# A nanobody against the helical face of TnpV

The surface this nanobody covers on TnpV, a protein from Erysipelotrichaceae, is mostly helical, with hydrophobic side chains lying among charged and polar ones. The binder meets it through its CDR2 and CDR3 loops.

Target sequence: MTTSYERIGDYNIPVLRLKEQNEYELGFFGRRYKDYLKEKHKIFYYNLLTKQELFLQIKLVEEEANKLYEIMIESFKKQANVDEKLKADDPIMWVKLVNNIKNRAREIVLDQVIYH

Starting binder sequence: QVQLVESGGGSVQAGGSLRLSCAASGTTLSDLVAGWFRQAPGKEREGVAALYSKYNIAYYADSVKGRFTVSLDNAKNTVYLQMNSLKPEDTALYYCAAAQRHFGFFSYYRRYYYWGQGTQVTVSA

Folding the sequences together gives this model.
């Protein structure tokens, strides 16, 4: 299922050492994914847990989600002409549009990366 | 059965252009995330472009931004990769790929579900 386990030694030794602090190292998408796995993919969840691979799997998914999130925000900003000129000209509108873009991107990343 | 068939590869001099096509059967590409990957000799397969049709978002690897454009023709059920200002570094076997919603453009362990057989692009200096 997760070939990333065989790549742990290649991937990042410092990340592996930080995994002992598990729950406090997860961001928004990682926590949502962990909860989703425990609820909807219980066998997979406990298989990873017993192999001590759960946190690494969750961090890899969180990394994918965070990268996609940033890319979608950039794309939506370009599509909506939300830029530095708008920020200078109408900062209240700029904030409203950025918040809407962030909310939209978050929902898409949840659907595309997290909720499987 | 889902099939993806690439075409449009060939040889071109640096600075030239090519347009790759990926015709799909057995599925509707506008319902999927479709994209392009490439593999140069001795290198790992890397993502080039992805099209999230449901959200009208196109995404590109940094190395091809501004030069490549991905698009979809719904009527022909075909995704395209327009490649402009080609460089010798773009030489690779190009693969069309599609996934329902699980994919890893940035991670090897999350893979696209459907793959074409590839079409060769060669860019000479």

Numbering runs sequentially along each chain and follows no antibody scheme. All structures and changes in binding are computed, and none has been checked by measurement. Each design mutates the template, the best binder so far, and is compared with it.

## 1. His102Ser

The binder's His102, in CDR3, grazes target Gln112. If serine is engineered in here, the target is predicted to find the binder a looser partner. The model yields no reliable pose, so the cause is uncertain, though serine may be too short to reach the surface.

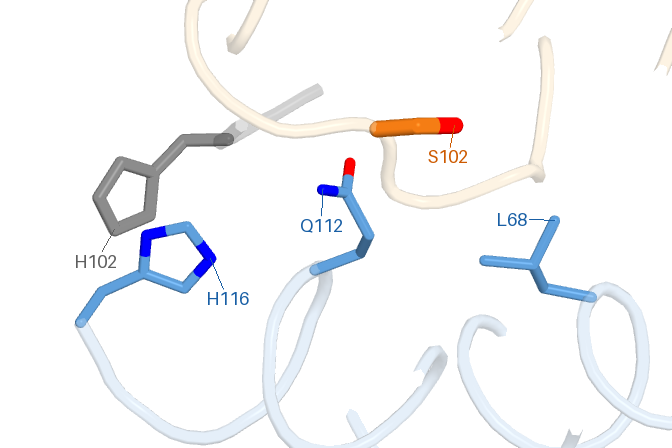
His102Ser laid onto the template's pose near target Leu68, Gln112 and His116, with the old side chain gray, the new one orange and target residues blue. Throughout, dashed lines are the polar contacts of just the one model drawn; the text counts only contacts that most of the models share.

## 2. Phe105Leu

In CDR3, Phe105 hydrogen-bonds through its backbone to target Glu64. With leucine there, the binder is expected to bind much like the template, which is retained. Leu105 only brushes Glu64, and binder Tyr109 leaves target Val61. The ring seems dispensable at this stage.

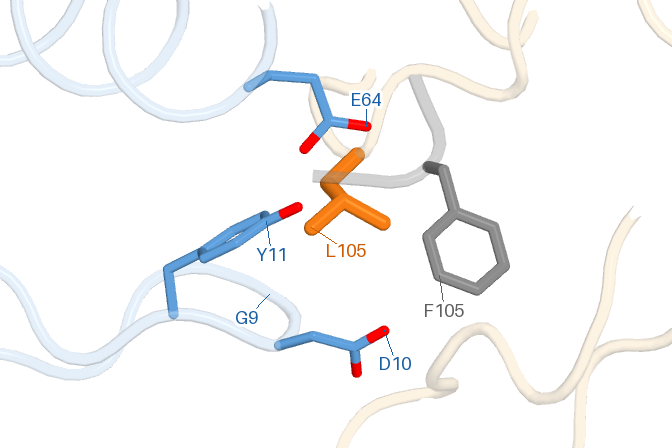
Phe105Leu near target Tyr11 and Glu64, with the old binder laid onto the new pose.

## 3. Tyr52Gln + Ser107Gln

Tyr52 in CDR2 rests against target Leu68 and Met72, while the backbone of Ser107 in CDR3 bonds to target Glu64. The pair renders the binder less potent in predicted binding. No dependable pose emerges. Glutamine may suit the hydrophobic patch poorly, but either mutation could be responsible.

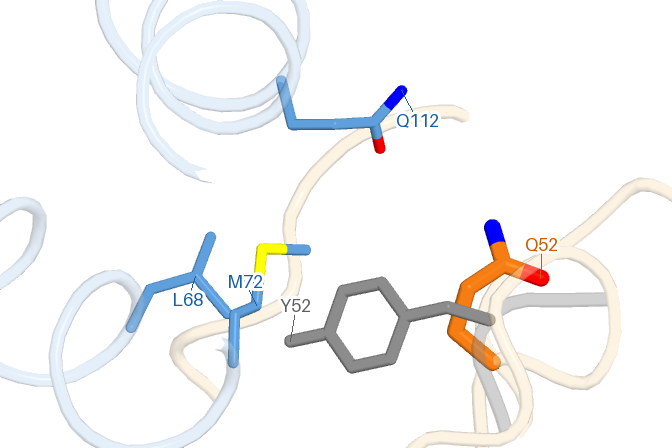
Tyr52Gln beside target Leu68, Met72 and Gln112.

## 4. Tyr59Gly + Phe106Glu

Tyr59 in CDR2 leans on target Ile71. Phe106 in CDR3 lies against target Glu64, Lys67 and Ile71, with a backbone bond to Glu64. If both mutations are made, the target is predicted to find an essentially unchanged partner, so the template stays. Gly59 makes no lasting contact, and Glu106 merely skims Glu64 and Lys67. The contacts do not explain why losing both rings costs so little.

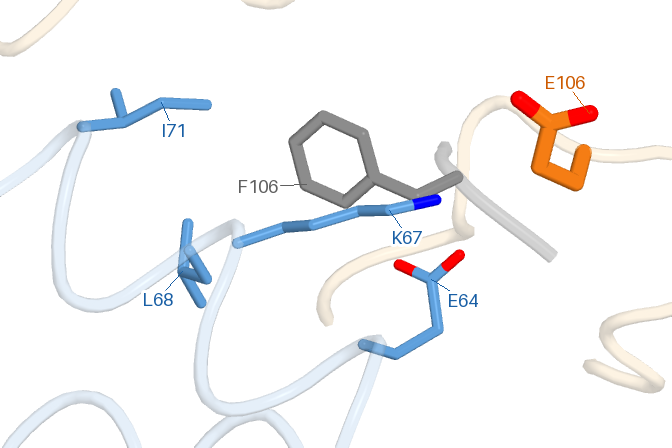
Phe106Glu beside target Glu64, Lys67 and Ile71.

## 5. Asn56Asp + Phe105Pro

Asn56 in CDR2 and Phe105 make backbone hydrogen bonds to target Gln79 and Glu64, respectively. With this pair, the binder is expected to bind far more loosely. Its placement cannot be modelled reliably. Proline has no backbone NH to donate and restricts the loop, which makes it a plausible but unproven culprit.

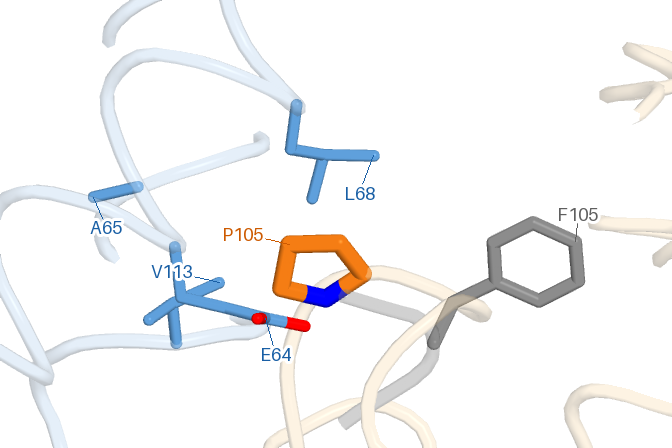
Phe105Pro laid onto the template's pose near target Glu64, Leu68 and Val113.

## 6. Tyr52Leu + Ile57Val

Tyr52 covers target Leu68 and Met72, and Ile57, also in CDR2, sits against target Met72, Ser75 and Phe76. These mutations render the binder more potent in predicted binding, and it becomes the template.

Leu52 touches its partners only lightly, while Val57 keeps those of isoleucine. The pose shifts: binder Tyr55 gains a backbone bond to target Gln79, and Tyr109 leaves target Val61. Together, the smaller hydrophobic side chains may let CDR2 settle more comfortably against the helix.

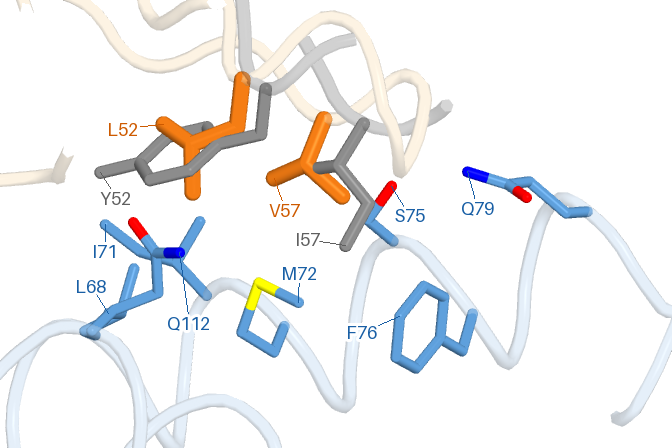
Tyr52Leu + Ile57Val beside target Leu68, Met72, Ser75 and Phe76.

## 7. Asn56Asp + His102Tyr

Asn56 bonds through its backbone to target Gln79. His102 now lies against target Leu68 and Gln112, with a backbone bond to the latter. If this pair is engineered in, the target is predicted to find a tighter partner, and both mutations are carried forward.

Both backbone bonds survive. Tyr102 also hydrogen-bonds to target Glu64 and nestles against Glu64, Leu68 and Val113. A ring tipped with a hydroxyl suits this mix of hydrocarbon and carboxylate, so tyrosine is the likelier contributor, although it is not tested alone.

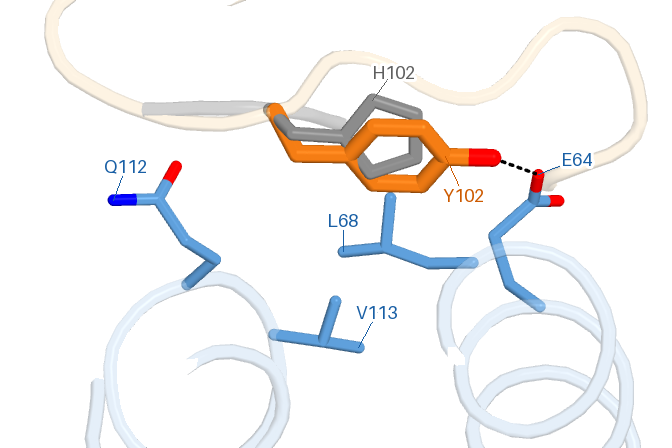
His102Tyr among target Glu64, Leu68, Gln112 and Val113.

## 8. Phe103Pro

Phe103 in CDR3 has no persistent contact with the target. With proline in its place, the binder is expected to bind more tightly, and this design becomes the template.

Pro103 makes no lasting contact either, but the pose shifts, bringing binder Phe105 against target Ile71 and binder Tyr109 against target Glu64. Proline probably acts indirectly, favoring a loop shape that presents its neighbors well.

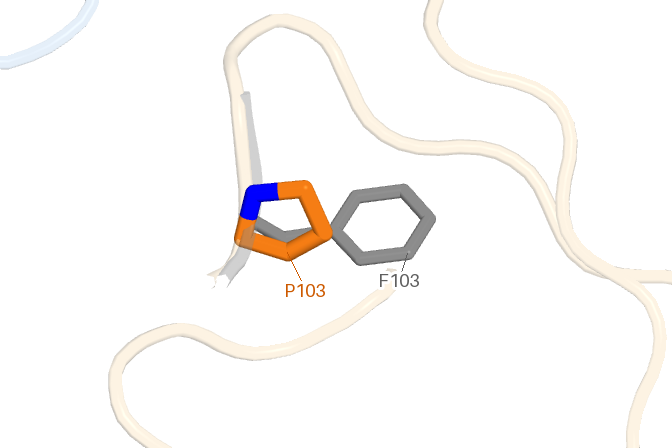
Phe103Pro, with no target residue close enough to be drawn.

## 9. Arg101Phe + Tyr102Ile

Arg101 in CDR3 hydrogen-bonds to the backbone of target Asp111 and rests on His116, while Tyr102 bridges target Glu64 and Gln112. The pair renders the binder far less potent in predicted binding.

Phe101 keeps His116 and Ile102 touches Leu68 and Gln112, but their hydrogen bonds are gone. Binder Tyr59 gains target Leu68, while Phe105 leaves Ile71, and Ser107 and Tyr109 leave Glu64. Hydrophobic contact apparently cannot replace the polar anchors.

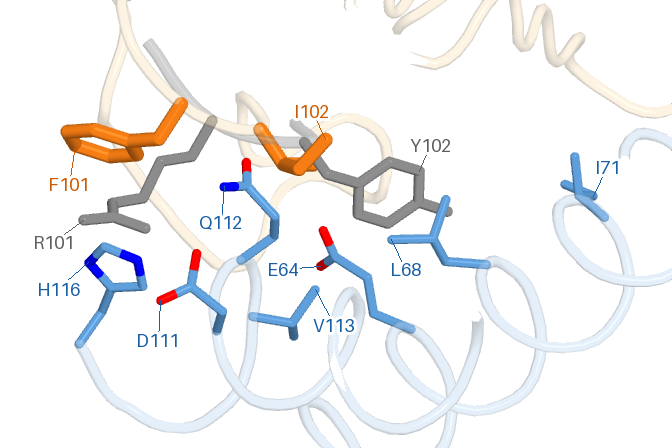
Arg101Phe + Tyr102Ile near target Glu64, Leu68, Asp111, Gln112 and His116.

## 10. Arg101Asp + Ser107Leu

Arg101 holds target Asp111 and His116, and Ser107 hydrogen-bonds to target Glu64. If both are replaced in this way, the target is predicted to find a much looser partner.

In a shifted pose, Asp101 only grazes Gln112, Leu107 has no stable contact, and binder Tyr109 leaves Glu64. Neither new side chain can donate a hydrogen bond, and target Asp111 may repel the incoming carboxylate.

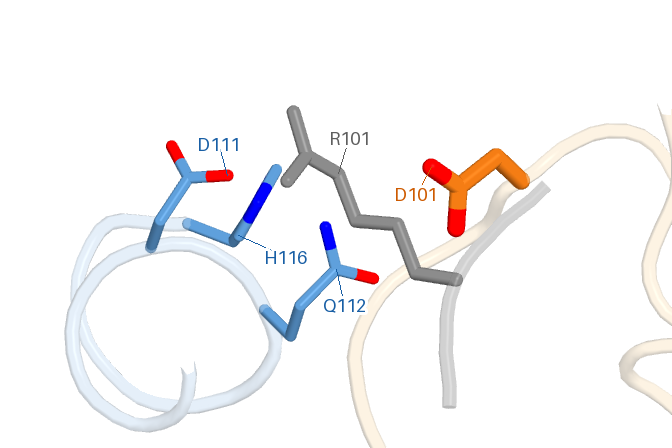
Arg101Asp near target Asp111, Gln112 and His116.

## 11. Tyr55Trp + Ser107Asp

Tyr55 in CDR2 lies against target Met72, Phe76 and Ile108, and Ser107 bonds to target Glu64. With this pair, the binder is expected to bind about as well as the template, which stays.

Trp55 keeps the hydrophobic patch, adds Gln112 and makes a backbone bond to Gln79. Asp107 disengages, and binder Tyr102 and Phe105 lose their bonds to Glu64, which Tyr109 also leaves. Binder Arg111, however, forms a salt bridge with Glu64. Gains and losses may cancel.

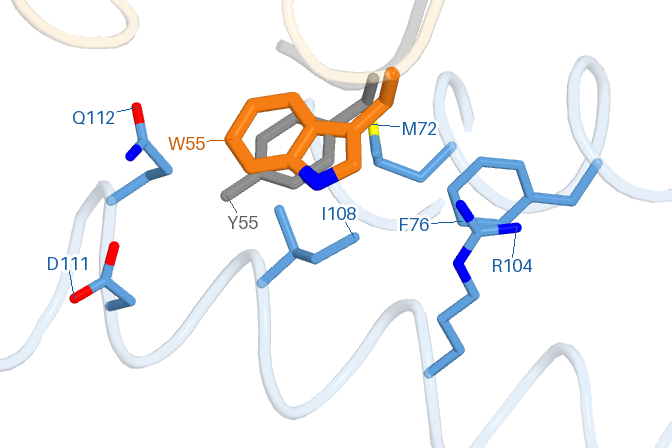
Tyr55Trp beside target Met72, Phe76, Ile108 and Gln112.

## 12. Arg101His + Tyr102Val

Arg101 reaches the backbone of target Asp111, and Tyr102 fills the space between target Glu64, Leu68 and Val113. These mutations render the binder far less potent in predicted binding.

His101 bonds to His116 instead, and Val102 retains only a backbone bond to Gln112. As the pose shifts, binder Tyr59 gains target Leu68, but Val57 loses Ser75 and Phe105 loses Glu64 and Ile71. The shorter side chains probably cannot span the site.

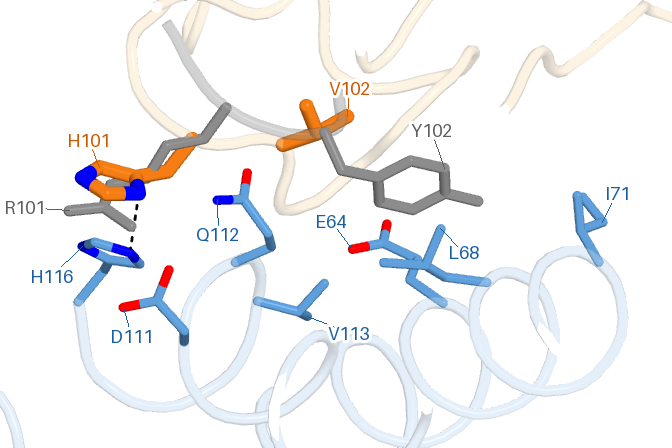
Arg101His + Tyr102Val near target Glu64, Asp111, Gln112 and His116.

## 13. Arg101Leu + Tyr102Val

Arg101 and Tyr102 tie CDR3 to target Asp111, Gln112 and Glu64. If leucine and valine are engineered in, the target is predicted to find a far looser partner.

The pose moves, leaving Leu101 against Gln112 and Val102 scarcely touching it. Binder Phe105 loses target Ile71, and Ser107 and Tyr109 lose Glu64. The anchors seem to support the rest of the loop as well.

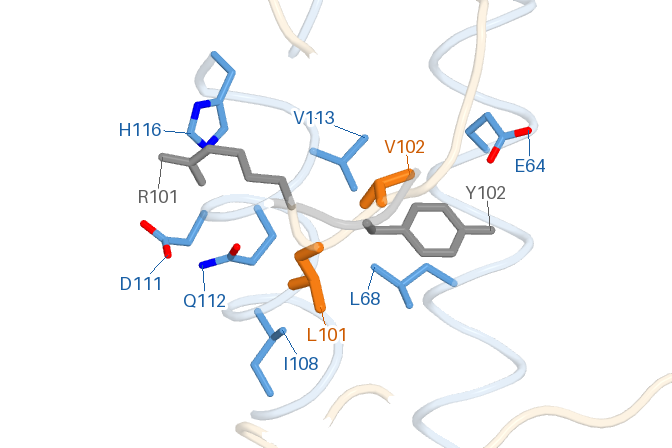
Arg101Leu + Tyr102Val near target Glu64, Leu68, Asp111 and Gln112.

## 14. Leu52Phe + Asp56Leu

Leu52 brushes target Leu68 and Met72, and the backbone of Asp56 bonds to target Gln79. With this pair, the binder is expected to bind more loosely.

Phe52 presses against Met72 and Gln112, and Leu56 keeps the backbone bond, yet binder Ser107 and Tyr109 lose target Glu64. Restoring a ring at 52 may disturb the seating of CDR3, though Leu56 could share the blame.

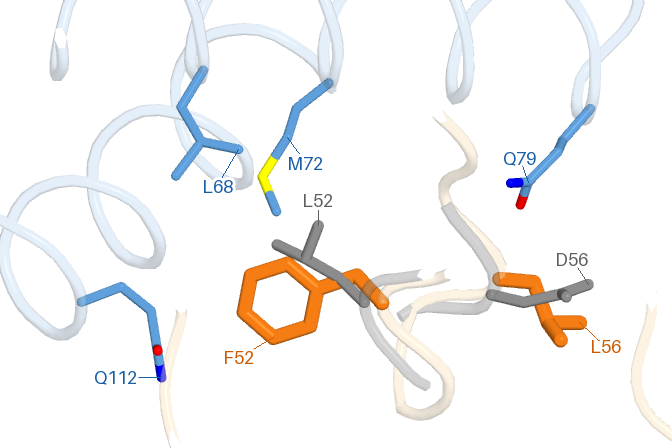
Leu52Phe + Asp56Leu near target Leu68, Met72, Gln79 and Gln112.

## 15. Tyr59Arg + Arg101Leu

Tyr59 rests on target Ile71, and Arg101 engages target Asp111 and His116. The pair renders the binder less potent in predicted binding.

Arg59 forms a salt bridge with Glu64 and lies along Lys67 and Ile71. Leu101 touches Gln112 and His116 but cannot bond to Asp111. Binder Leu52 gains target Leu68, and Tyr109 trades Glu64 for target Gln57, while Phe105 loses Ile71 and Ser107 loses Glu64. The drop is smaller than in design 13, perhaps because Tyr102 remains.

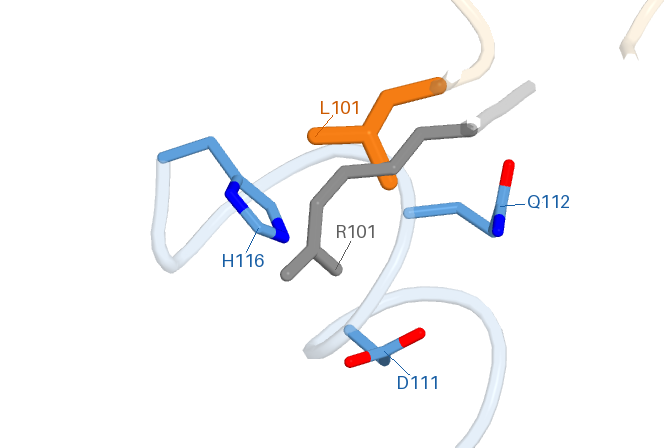
Arg101Leu near target Asp111, Gln112 and His116.

## 16. Leu52Ile + Tyr102Arg

Leu52 lightly touches target Leu68 and Met72, while Tyr102 bonds to target Glu64 and fits against Leu68 and Val113. If this pair is engineered in, the target is predicted to find a much looser partner.

Ile52 skims Leu68, Met72 and Gln112. Arg102 forms a salt bridge with Glu64 and holds Leu68 and Gln112, but misses Val113. The pose shifts, and binder Phe105 and Tyr109 lose Ile71 and Glu64, respectively. Charge pairing may not substitute for the ring's shape, although isoleucine's branching could also matter.

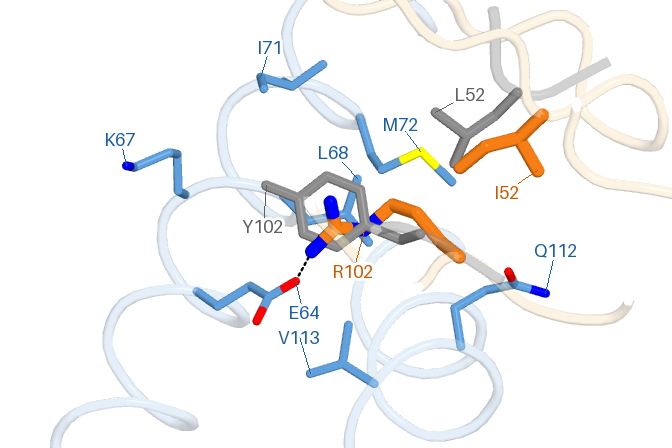
Leu52Ile + Tyr102Arg near target Glu64, Leu68, Met72 and Val113.

## 17. Gly104Asp + Phe105Arg

Gly104 in CDR3 grazes target Glu64. Phe105 bonds to it through the backbone and lies against target Lys67 and Ile71. With this pair, the binder is expected to bind far more loosely.

Asp104 sits against Glu64, and Arg105 forms a salt bridge with it but gives up the ring's contacts. Binder Tyr59 gains a bond to target Lys67, and Phe106 reaches target Leu60. However, Tyr102, Ser107 and Tyr109 lose their bonds or packing with Glu64. Adjacent carboxylates, or the loss of glycine's flexibility, may unsettle the loop.

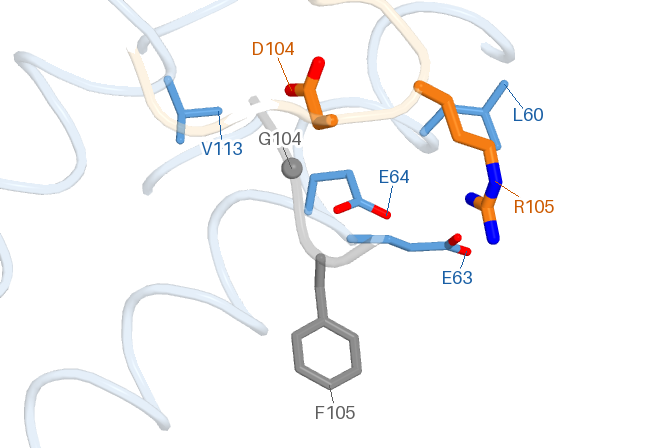
Gly104Asp + Phe105Arg near target Leu60, Glu63 and Glu64, with the old binder laid onto the new pose.

## What this target wants

The best binder is design 8, carrying Tyr52Leu + Asn56Asp + Ile57Val + His102Tyr + Phe103Pro. It is predicted to bind far better than the starting nanobody, with a confidently modelled interface.

Final binder sequence: QVQLVESGGGSVQAGGSLRLSCAASGTTLSDLVAGWFRQAPGKEREGVAALLSKYDVAYYADSVKGRFTVSLDNAKNTVYLQMNSLKPEDTALYYCAAAQRYPGFFSYYRRYYYWGQGTQVTVSA

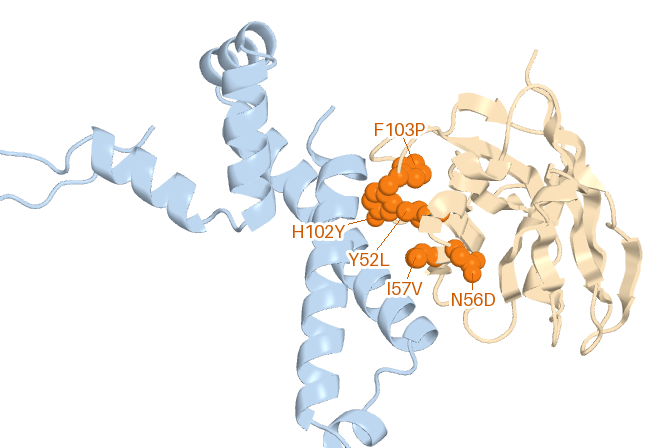
The final complex, with the target pale blue, the binder pale orange and side chains that differ from the start as orange spheres.

In CDR2, the predictions favor an aromatic residue at 55 over target Met72, Phe76 and Ile108, with modest hydrophobic side chains, Leu52 and Val57, nearby. Binder Asp56 meets target Gln79 through its backbone, and Tyr59 covers target Ile71.

In CDR3, they favor the long donor Arg101, reaching the backbone of target Asp111, and Tyr102, whose ring fits Leu68 and Val113 while it bonds to Glu64. Pro103 appears to shape the loop so that Phe105, Ser107 and Tyr109 also gather around Glu64. Binder Arg110, never varied, bonds to target His116 and the backbone of Gln112 and Val113.

The predictions argue against replacing Arg101 or Tyr102, and against proline or arginine at 105, although those verdicts rest on paired mutations. Above all, they discourage giving up the fitted network around target Glu64 for a salt bridge: no design that forms one there is predicted to improve on its template.